The target is ISPpu13, a transposase Orf3 family protein from Parasutterella excrementihominis.

Target sequence: MERSQRERLTEELTLVLLYLTSFTEKQCPNVRMAWKTHDWTALDDLAEDGFMVPPHNRKNYTRYLTDEGVEKAKELLEQIGPSLGFKKEDWGD

Starting minibinder sequence: QFHMSRETIEAKLREMRRLFAKYGGSPEFISFLESEAKKGEPESYTLVKIAFDVFLPLAGRRIARQ

Computed backbone of the complex, before any changes:
């Protein structure tokens, strides 16, 4: 299945958003959680690409980023953040 | 299944352009989003919305870093 450049950019920005708004819980500090976005196509693409864990129930608001997803989001921020006027200091942990 | 109006998208683009001037964002990126919004397609509006939603947390993190 071939995705357009717009669809790919939507997926990438969705991953970045999930990362930027993500959190961890005290009991599971290695688990990166986020609230889902509205665009189901982008969420499906992220799961298909291995950046997000496929949800048990699509209606659940919580999503889990994989380690690959977290690393990809950081890479994408290096590529996209400057276009938005930001630097690594603005999104670093 | 797009439900965001053109008026809402245009308001988001105006706010984004104002904030880009403040933070030094790329005018080419804003122009790209404006050209996408002109297509009037639900998928184009989704892209503009998510770009705006990415911008807000980054702006918040910069303010918090001050």
């Amino acid at each position: 299945m071939e995705r357009s450049q717009r669809e790919r950019l939507t997926e990438e920005l969705t991953l970045v958003l999930l990362y930027l708004t993500s959190f961890t819980e005290k009991q599971c500090p290695n688990v990166r959680m986020a609230w889902k976005t509205h665009d189901w196509t982008a969420l499906d693409d992220l799961a298909e690409d291995g950046f997000m864990v496929p949800p048990h129930n699509r209606k659940n608001y919580t999503r889990y980023l994989t380690d690959e997803g977290v690393e990809k989001a950081k890479e994408l921020l290096e590529q996209i953040g400057p276009s938005l006027g930001f630097k690594k200091e603005d999104w670093g942990d | 299944q797009f439900h965001m109006s053109r008026e809402t998208i245009e308001a988001k683009l105006r706010e984004m352009r104002r904030l880009f001037a403040k933070y030094g964002g790329s005018p080419e990126f804003i122009s790209f989003l404006e050209s996408e919004a002109k297509k009037g397609e639900p998928e184009s509006y989704t892209l503009v919305k998510i770009a705006f939603d990415v911008f807000l947390p980054l702006a918040g993190r910069r303010i918090a870093r001050q």

All structures and binding changes described here are computed by a model, not measured.

## Variant 1

What happens when D53L and V54W are made together in the binder's third helix?

Prediction: Predicted affinity falls sharply. In the starting design, binder D53 rests against target L17, and binder V54 against target L13, V16 and L17. The model cannot place the variant reliably, so its contacts are unknown. Tryptophan may be too bulky here, but the pair does not separate the two effects. The starting design remains the current lead.

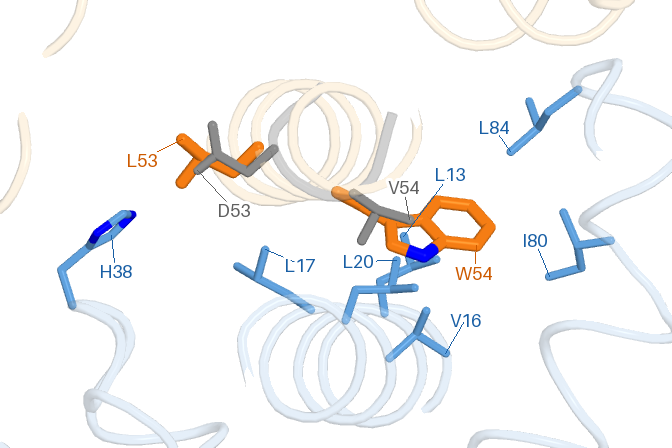
Binder swaps D53L and V54W, with old side chains gray and new ones orange, beside target residues in blue, including L13, V16 and L17. In every panel, a dashed line is a polar contact in that particular model; only those that persist from model to model count as bonds in the text.

## Variant 2

How does the binder fare with I9V in its first helix and S44A in its third?

Prediction: It outperforms the current lead in silico. Binder position 9 has no lasting target contact either way, and position 44 only grazes target R6 before and after. Around that arginine, binder E36 gains a salt bridge, E43 stops packing, and K39 brings a like charge close. The benefit may come indirectly from this rearrangement, though neither swap can be credited alone. Both are carried forward.

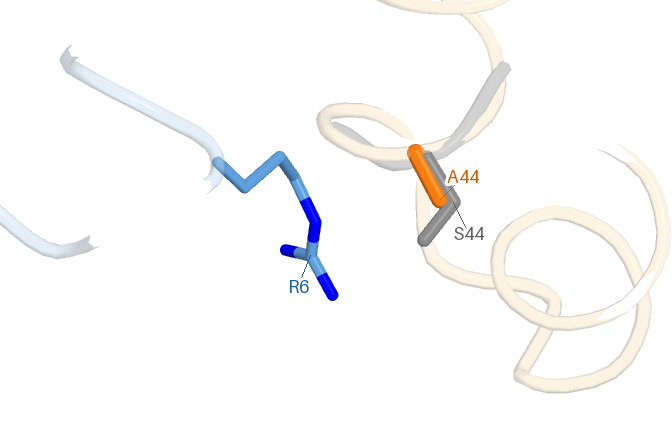
Binder swap S44A beside target R6.

## Variant 3

What does D53L do on its own in the binder's third helix?

Prediction: Predicted affinity decreases. Leucine lies against target L17 just as aspartate does, so the contacts do not explain the loss. The milder drop suggests that V54W adds harm of its own in variant 1, although the backgrounds differ. Binder D53 stays.

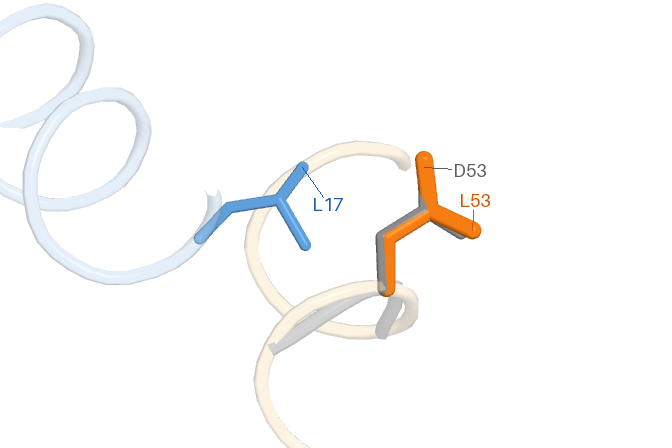
Binder swap D53L beside target L17.

## Variant 4

What follows from Y23S, F29Y and E43W, one in each binder helix?

Prediction: The result is a large predicted loss. In the current lead, binder Y23 meets target F86, binder F29 meets target L84, and binder E43 brushes target R6. No dependable bound arrangement emerges for the variant. Removing one ring and adding a hydroxyl to another could spoil the nonpolar packing, but no swap is isolated, and none is kept.

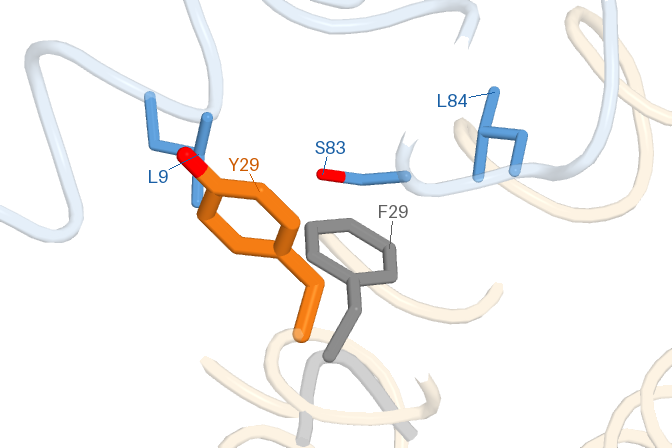
Binder swap F29Y, overlaid on the earlier design's pose, with target L9, S83 and L84.

## Variant 5

How does R61Q, late in the binder's third helix, compare with the current lead?

Prediction: The variant is less likely to bind, by the model. Binder R61 hydrogen-bonds to the backbones of target L20 and W91 and lies against L20 and D90. Glutamine keeps the W91 bond and D90 contact but loses L20, probably because it is shorter. Binder Y23 and S26 also let go of target F86 and S83, respectively. The arginine is retained.

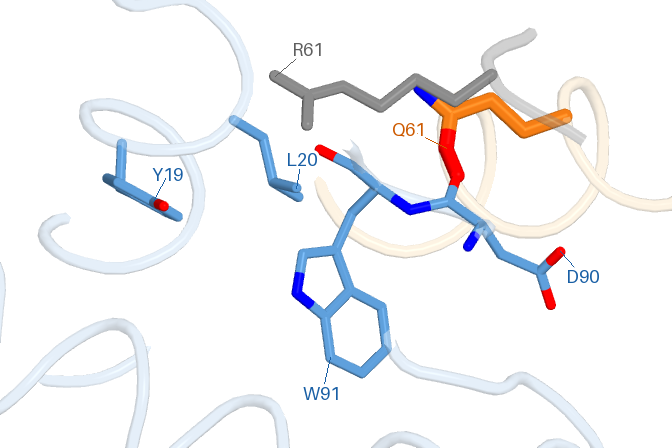
Binder swap R61Q with target L20, D90 and W91.

## Variant 6

What is the effect of F20R, F32W and A44I, in the binder's first, second and third helices?

Prediction: Predicted affinity decreases steeply. Binder F20 covers target L84, whereas arginine finds no stable partner. Binder W32 keeps the contact with target L9, and binder I44 gives up a faint touch on target R6. Other packing shifts too, with losses at target R6, L77 and S83 and a gain at W91. Trading a nonpolar contact for a charge plausibly hurts, but the blame cannot be divided. All three swaps are dropped.

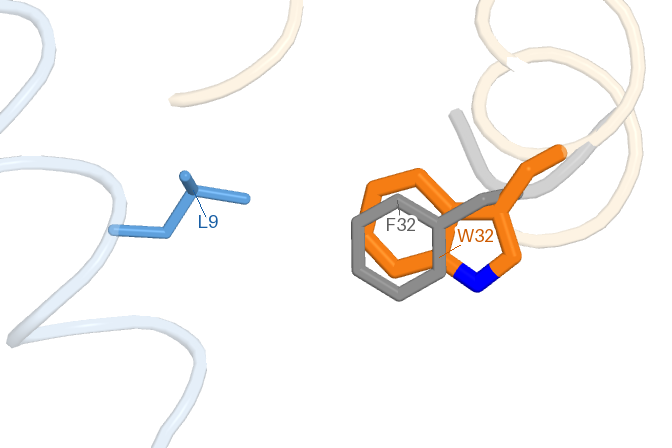
Binder swap F32W beside target L9.

## Variant 7

What does E43S do near the start of the binder's third helix?

Prediction: Predicted affinity is essentially unchanged. Glutamate only skims target R6, while serine hydrogen-bonds to it and binder A44 settles against it. The new bond may do little more than replace bonds to water. The current lead keeps E43.

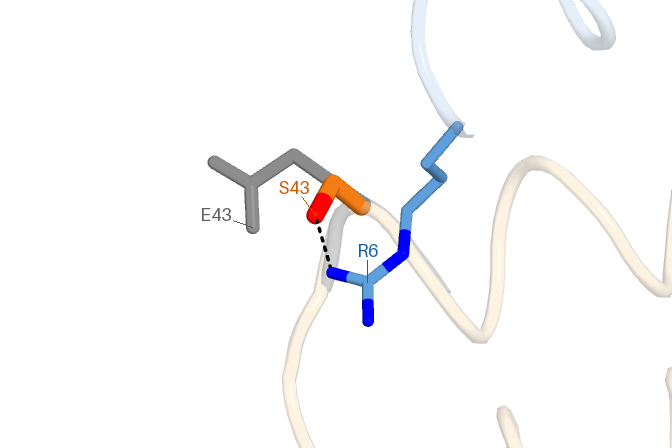
Binder swap E43S beside target R6.

## Variant 8

How does the model respond to R62Q, near the end of the binder's third helix?

Prediction: The variant underperforms in silico. Binder R62 forms a salt bridge with target D90 and a hydrogen bond to the backbone of target G85. Glutamine preserves the packing against target F86 and D90, but loses the G85 bond and offers D90 only a neutral hydrogen bond. Arginine's charge and reach appear to suit this loop, and it stays.

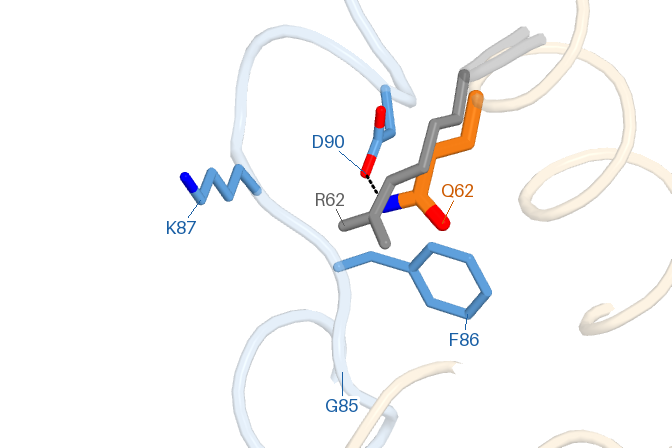
Binder swap R62Q with target G85, F86 and D90.

## Variant 9

What comes of P57V, within the binder's third helix?

Prediction: Predicted affinity rises. Both side chains sit against target L20, so no new partner accounts for the gain. Proline lacks the amide hydrogen used in helical hydrogen bonding, and valine may steady the helix while keeping the nonpolar contact. P57V joins the current lead.

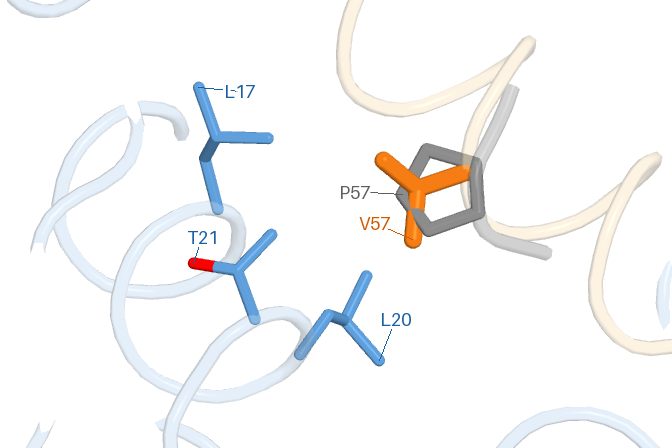
Binder swap P57V with target L17, L20 and T21.

## Variant 10

Where does A44V, early in the binder's third helix, leave the design?

Prediction: It brings a predicted loss. Valine presses against target R6, which alanine hardly reaches, but binder E36 and E41 lose their salt bridges to that arginine. The like charge of binder K39 also moves away from it, evidently without compensating. The extra bulk may push the arginine from its acidic partners. Binder A44 is kept.

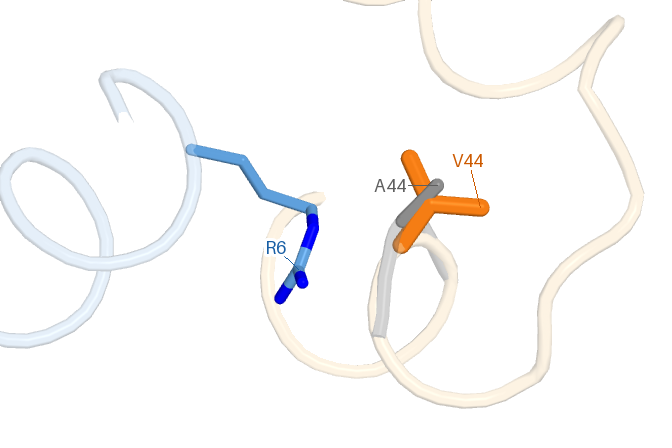
Binder swap A44V beside target R6.

## Variant 11

What happens with F20M in the binder's first helix and F55M in its third?

Prediction: The variant roughly ties with the current lead in silico. Binder M20 keeps only a light touch on target L84, while binder M55 reaches L84 in addition to the existing partner, target F86. Elsewhere, packing appears at target Q5, L9 and G85, and binder R62 leaves target F86. These changes may cancel out. Neither swap is adopted.

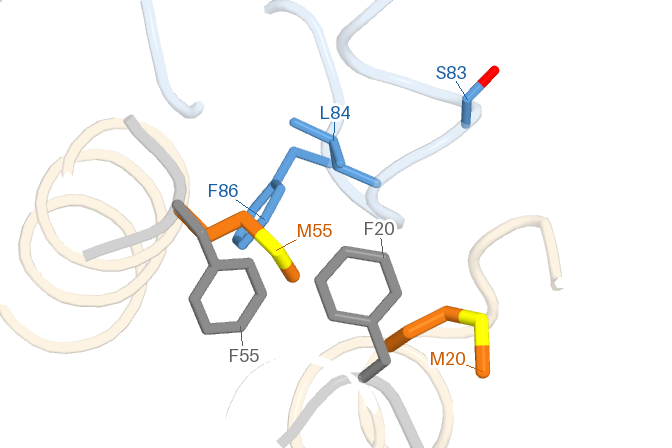
Binder swaps F20M and F55M with target S83, L84 and F86.

## Variant 12

How does F20L alone, in the binder's first helix, perform?

Prediction: Predicted affinity holds about level. Leucine takes over phenylalanine's contact with target L84, which suggests that a nonpolar side chain can serve here without a ring. Added packing elsewhere, on target Q5, L13 and G85, brings no clear advantage. The current lead retains F20.

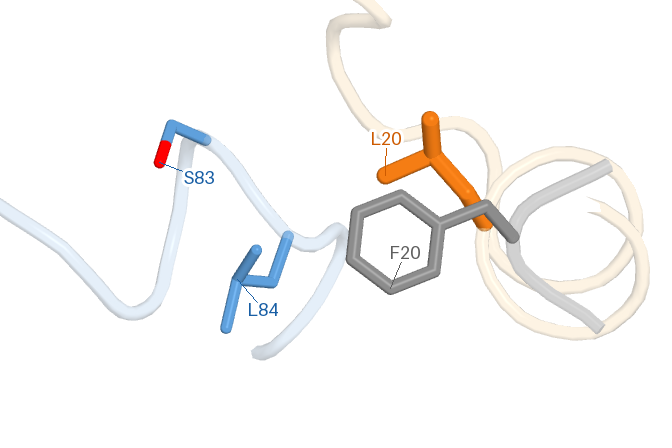
Binder swap F20L with target S83 and L84.

## Variant 13

What results from F20W in the binder's first helix with L58F and R65T in its third?

Prediction: The variant underperforms by a wide margin in silico. Binder W20 still meets target L84, and binder F58 still meets target L20, L77, F86 and W91. Threonine, however, loses the salt bridges of binder R65 to target E89 and D90. Binder Y23 and A59 also leave target F86, and binder V54 leaves target V16. Crowding and lost charge pairing could each contribute. All three swaps are discarded.

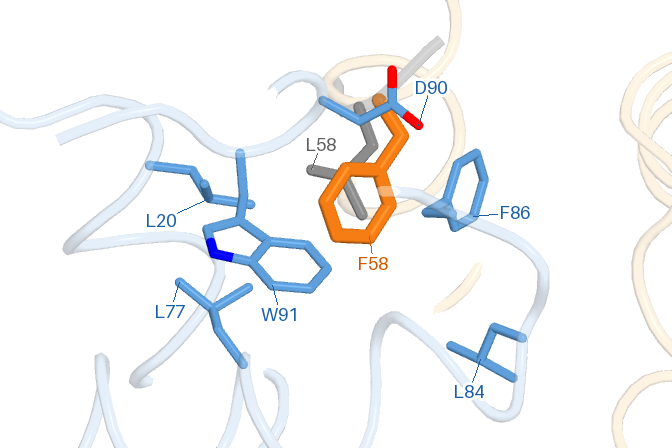
Binder swap L58F with target L20, L77, F86 and W91.

## Variant 14

What do E43T and F55Y do together in the binder's third helix?

Prediction: There is no clear predicted gain or loss. Threonine turns a marginal contact with target R6 into a hydrogen bond, as serine does in variant 7. Tyrosine keeps target F86 and adds L84, while binder F32 picks up target Q5. Both swapped positions seem tolerant, and the current lead is unchanged.

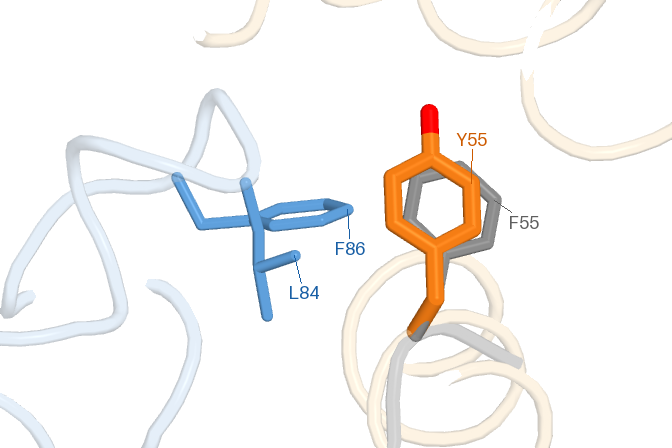
Binder swap F55Y with target L84 and F86.

## Variant 15

How does the design respond to V54A, midway along the binder's third helix?

Prediction: It is about as likely to bind as before, by the model. Valine nestles against target L13, V16 and L17, whereas alanine just brushes L17 and L20. Binder F32 gains target Q5, but the contacts do not really explain why so much lost packing is tolerated. Binder V54 remains.

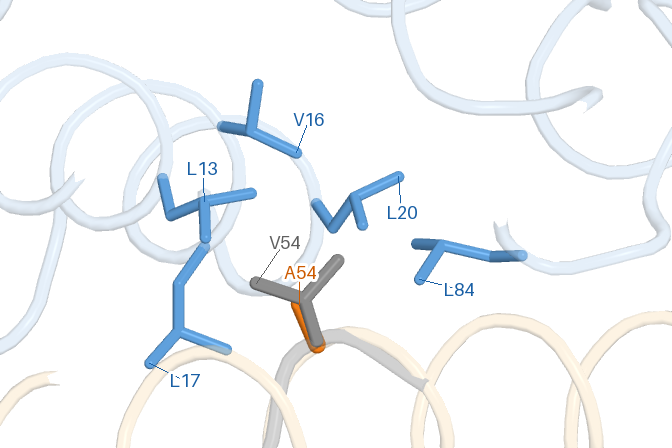
Binder swap V54A with target L13, V16, L17 and L20.

## Variant 16

What is the outcome of D53G in the binder's third helix?

Prediction: Predicted affinity falls. Without a side chain, glycine scarcely reaches target L17, and it may also loosen the helix. Since leucine keeps that contact and still loses, aspartate probably contributes something beyond packing, perhaps its charge or polarity. The swap is not kept.

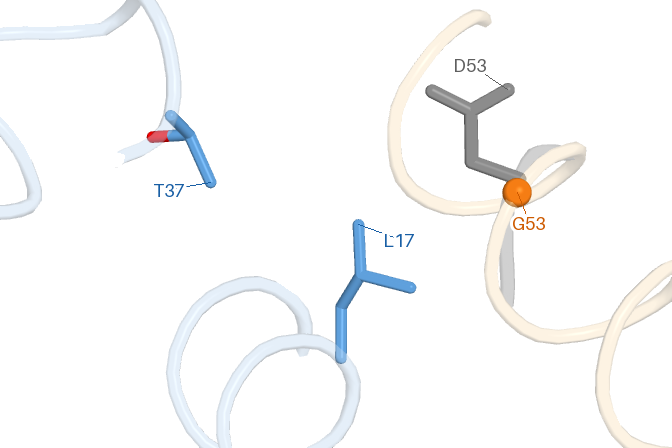
Binder swap D53G with target L17 and T37.

## Variant 17

How does L58M, in the binder's third helix, turn out?

Prediction: The model makes this variant less likely to bind. Methionine retains leucine's partners, target L20, L77, F86 and W91, and adds L84, while binder Q1 gains target W40. The contacts alone do not explain the loss, though branched leucine may fit this hydrophobic cluster better than flexible methionine. Binder L58 stays.

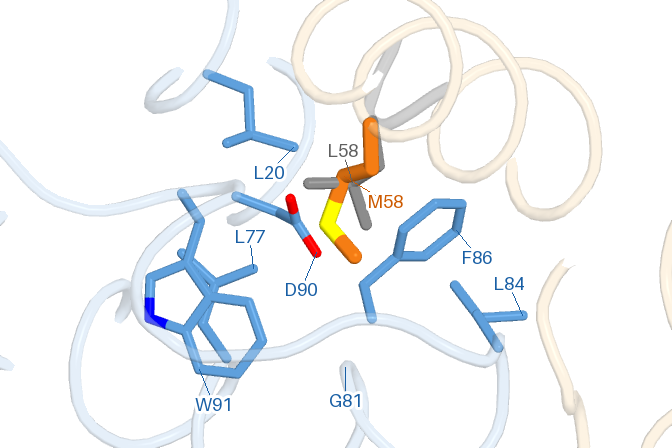
Binder swap L58M with target L20, L77, L84, F86 and W91.

## Variant 18

What happens when K39W, in a binder loop, accompanies E43S and A59V in the third helix?

Prediction: Predicted affinity increases. Tryptophan makes no lasting target contact, but replacing lysine removes a positive charge near target R6. Serine hydrogen-bonds to that arginine, and valine, like alanine before it, lies against target F86. Binder E36 gains a backbone hydrogen bond with target R6, and binder I50 gains packing on target T14 and L17. E43S alone is neutral in an earlier background, so reduced repulsion or fuller packing may matter more, but neither is isolated. All three swaps are carried forward.

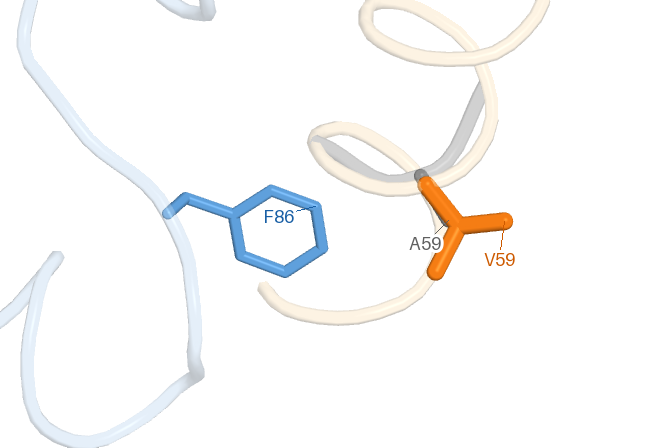
Binder swap A59V beside target F86.

## What the target wants

The best design overall is variant 18, which carries I9V, K39W, E43S, S44A, P57V and A59V. It far outperforms the starting design in silico, and its interface is modelled with confidence.

Final sequence: QFHMSRETVEAKLREMRRLFAKYGGSPEFISFLESEAKWGEPSAYTLVKIAFDVFLVLVGRRIARQ

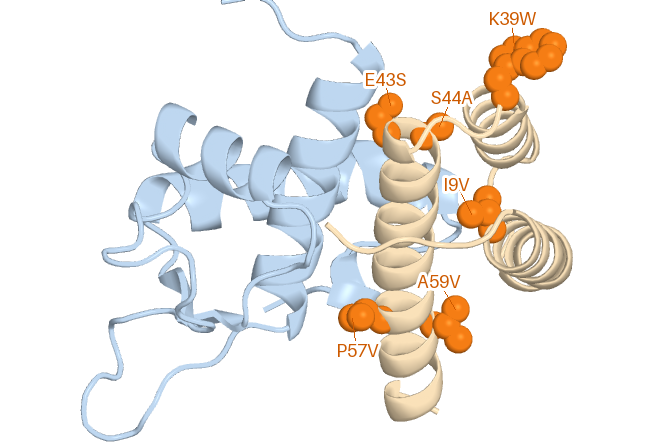
The final complex, with the target pale blue, the binder pale orange and side chains that differ from the start as orange spheres.

The predictions favor a nonpolar binder face with charged partners at both ends. Binder L47, I50, V54 and V57 follow the target helix from L9 to L20, with valine preferred to proline at 57. Binder F20 and F29 cover target L84, while binder Y23, F55, L58 and V59 gather around target F86. Binder position 20 accepts leucine, 54 accepts alanine, and 55 appears to accept methionine or tyrosine. The model is more selective at binder 58, preferring leucine to methionine, and at 53, preferring aspartate to leucine or glycine.

At one end, the target's G85 to W91 stretch favors arginine over glutamine at binder 61 and 62, apparently for backbone hydrogen bonds and pairing with target D90. Binder R65 pairs with D90 too, though it is never tested alone. At the other end, the favored arrangement surrounds target R6 with acidic binder E36 and E41, a small residue at 44 and no lysine at 39.

The predictions argue against bulk that disturbs those salt bridges and, less certainly, against charge at binder 20 or large rings at 54 and 58. Extra contacts alone are no assurance of higher predicted affinity.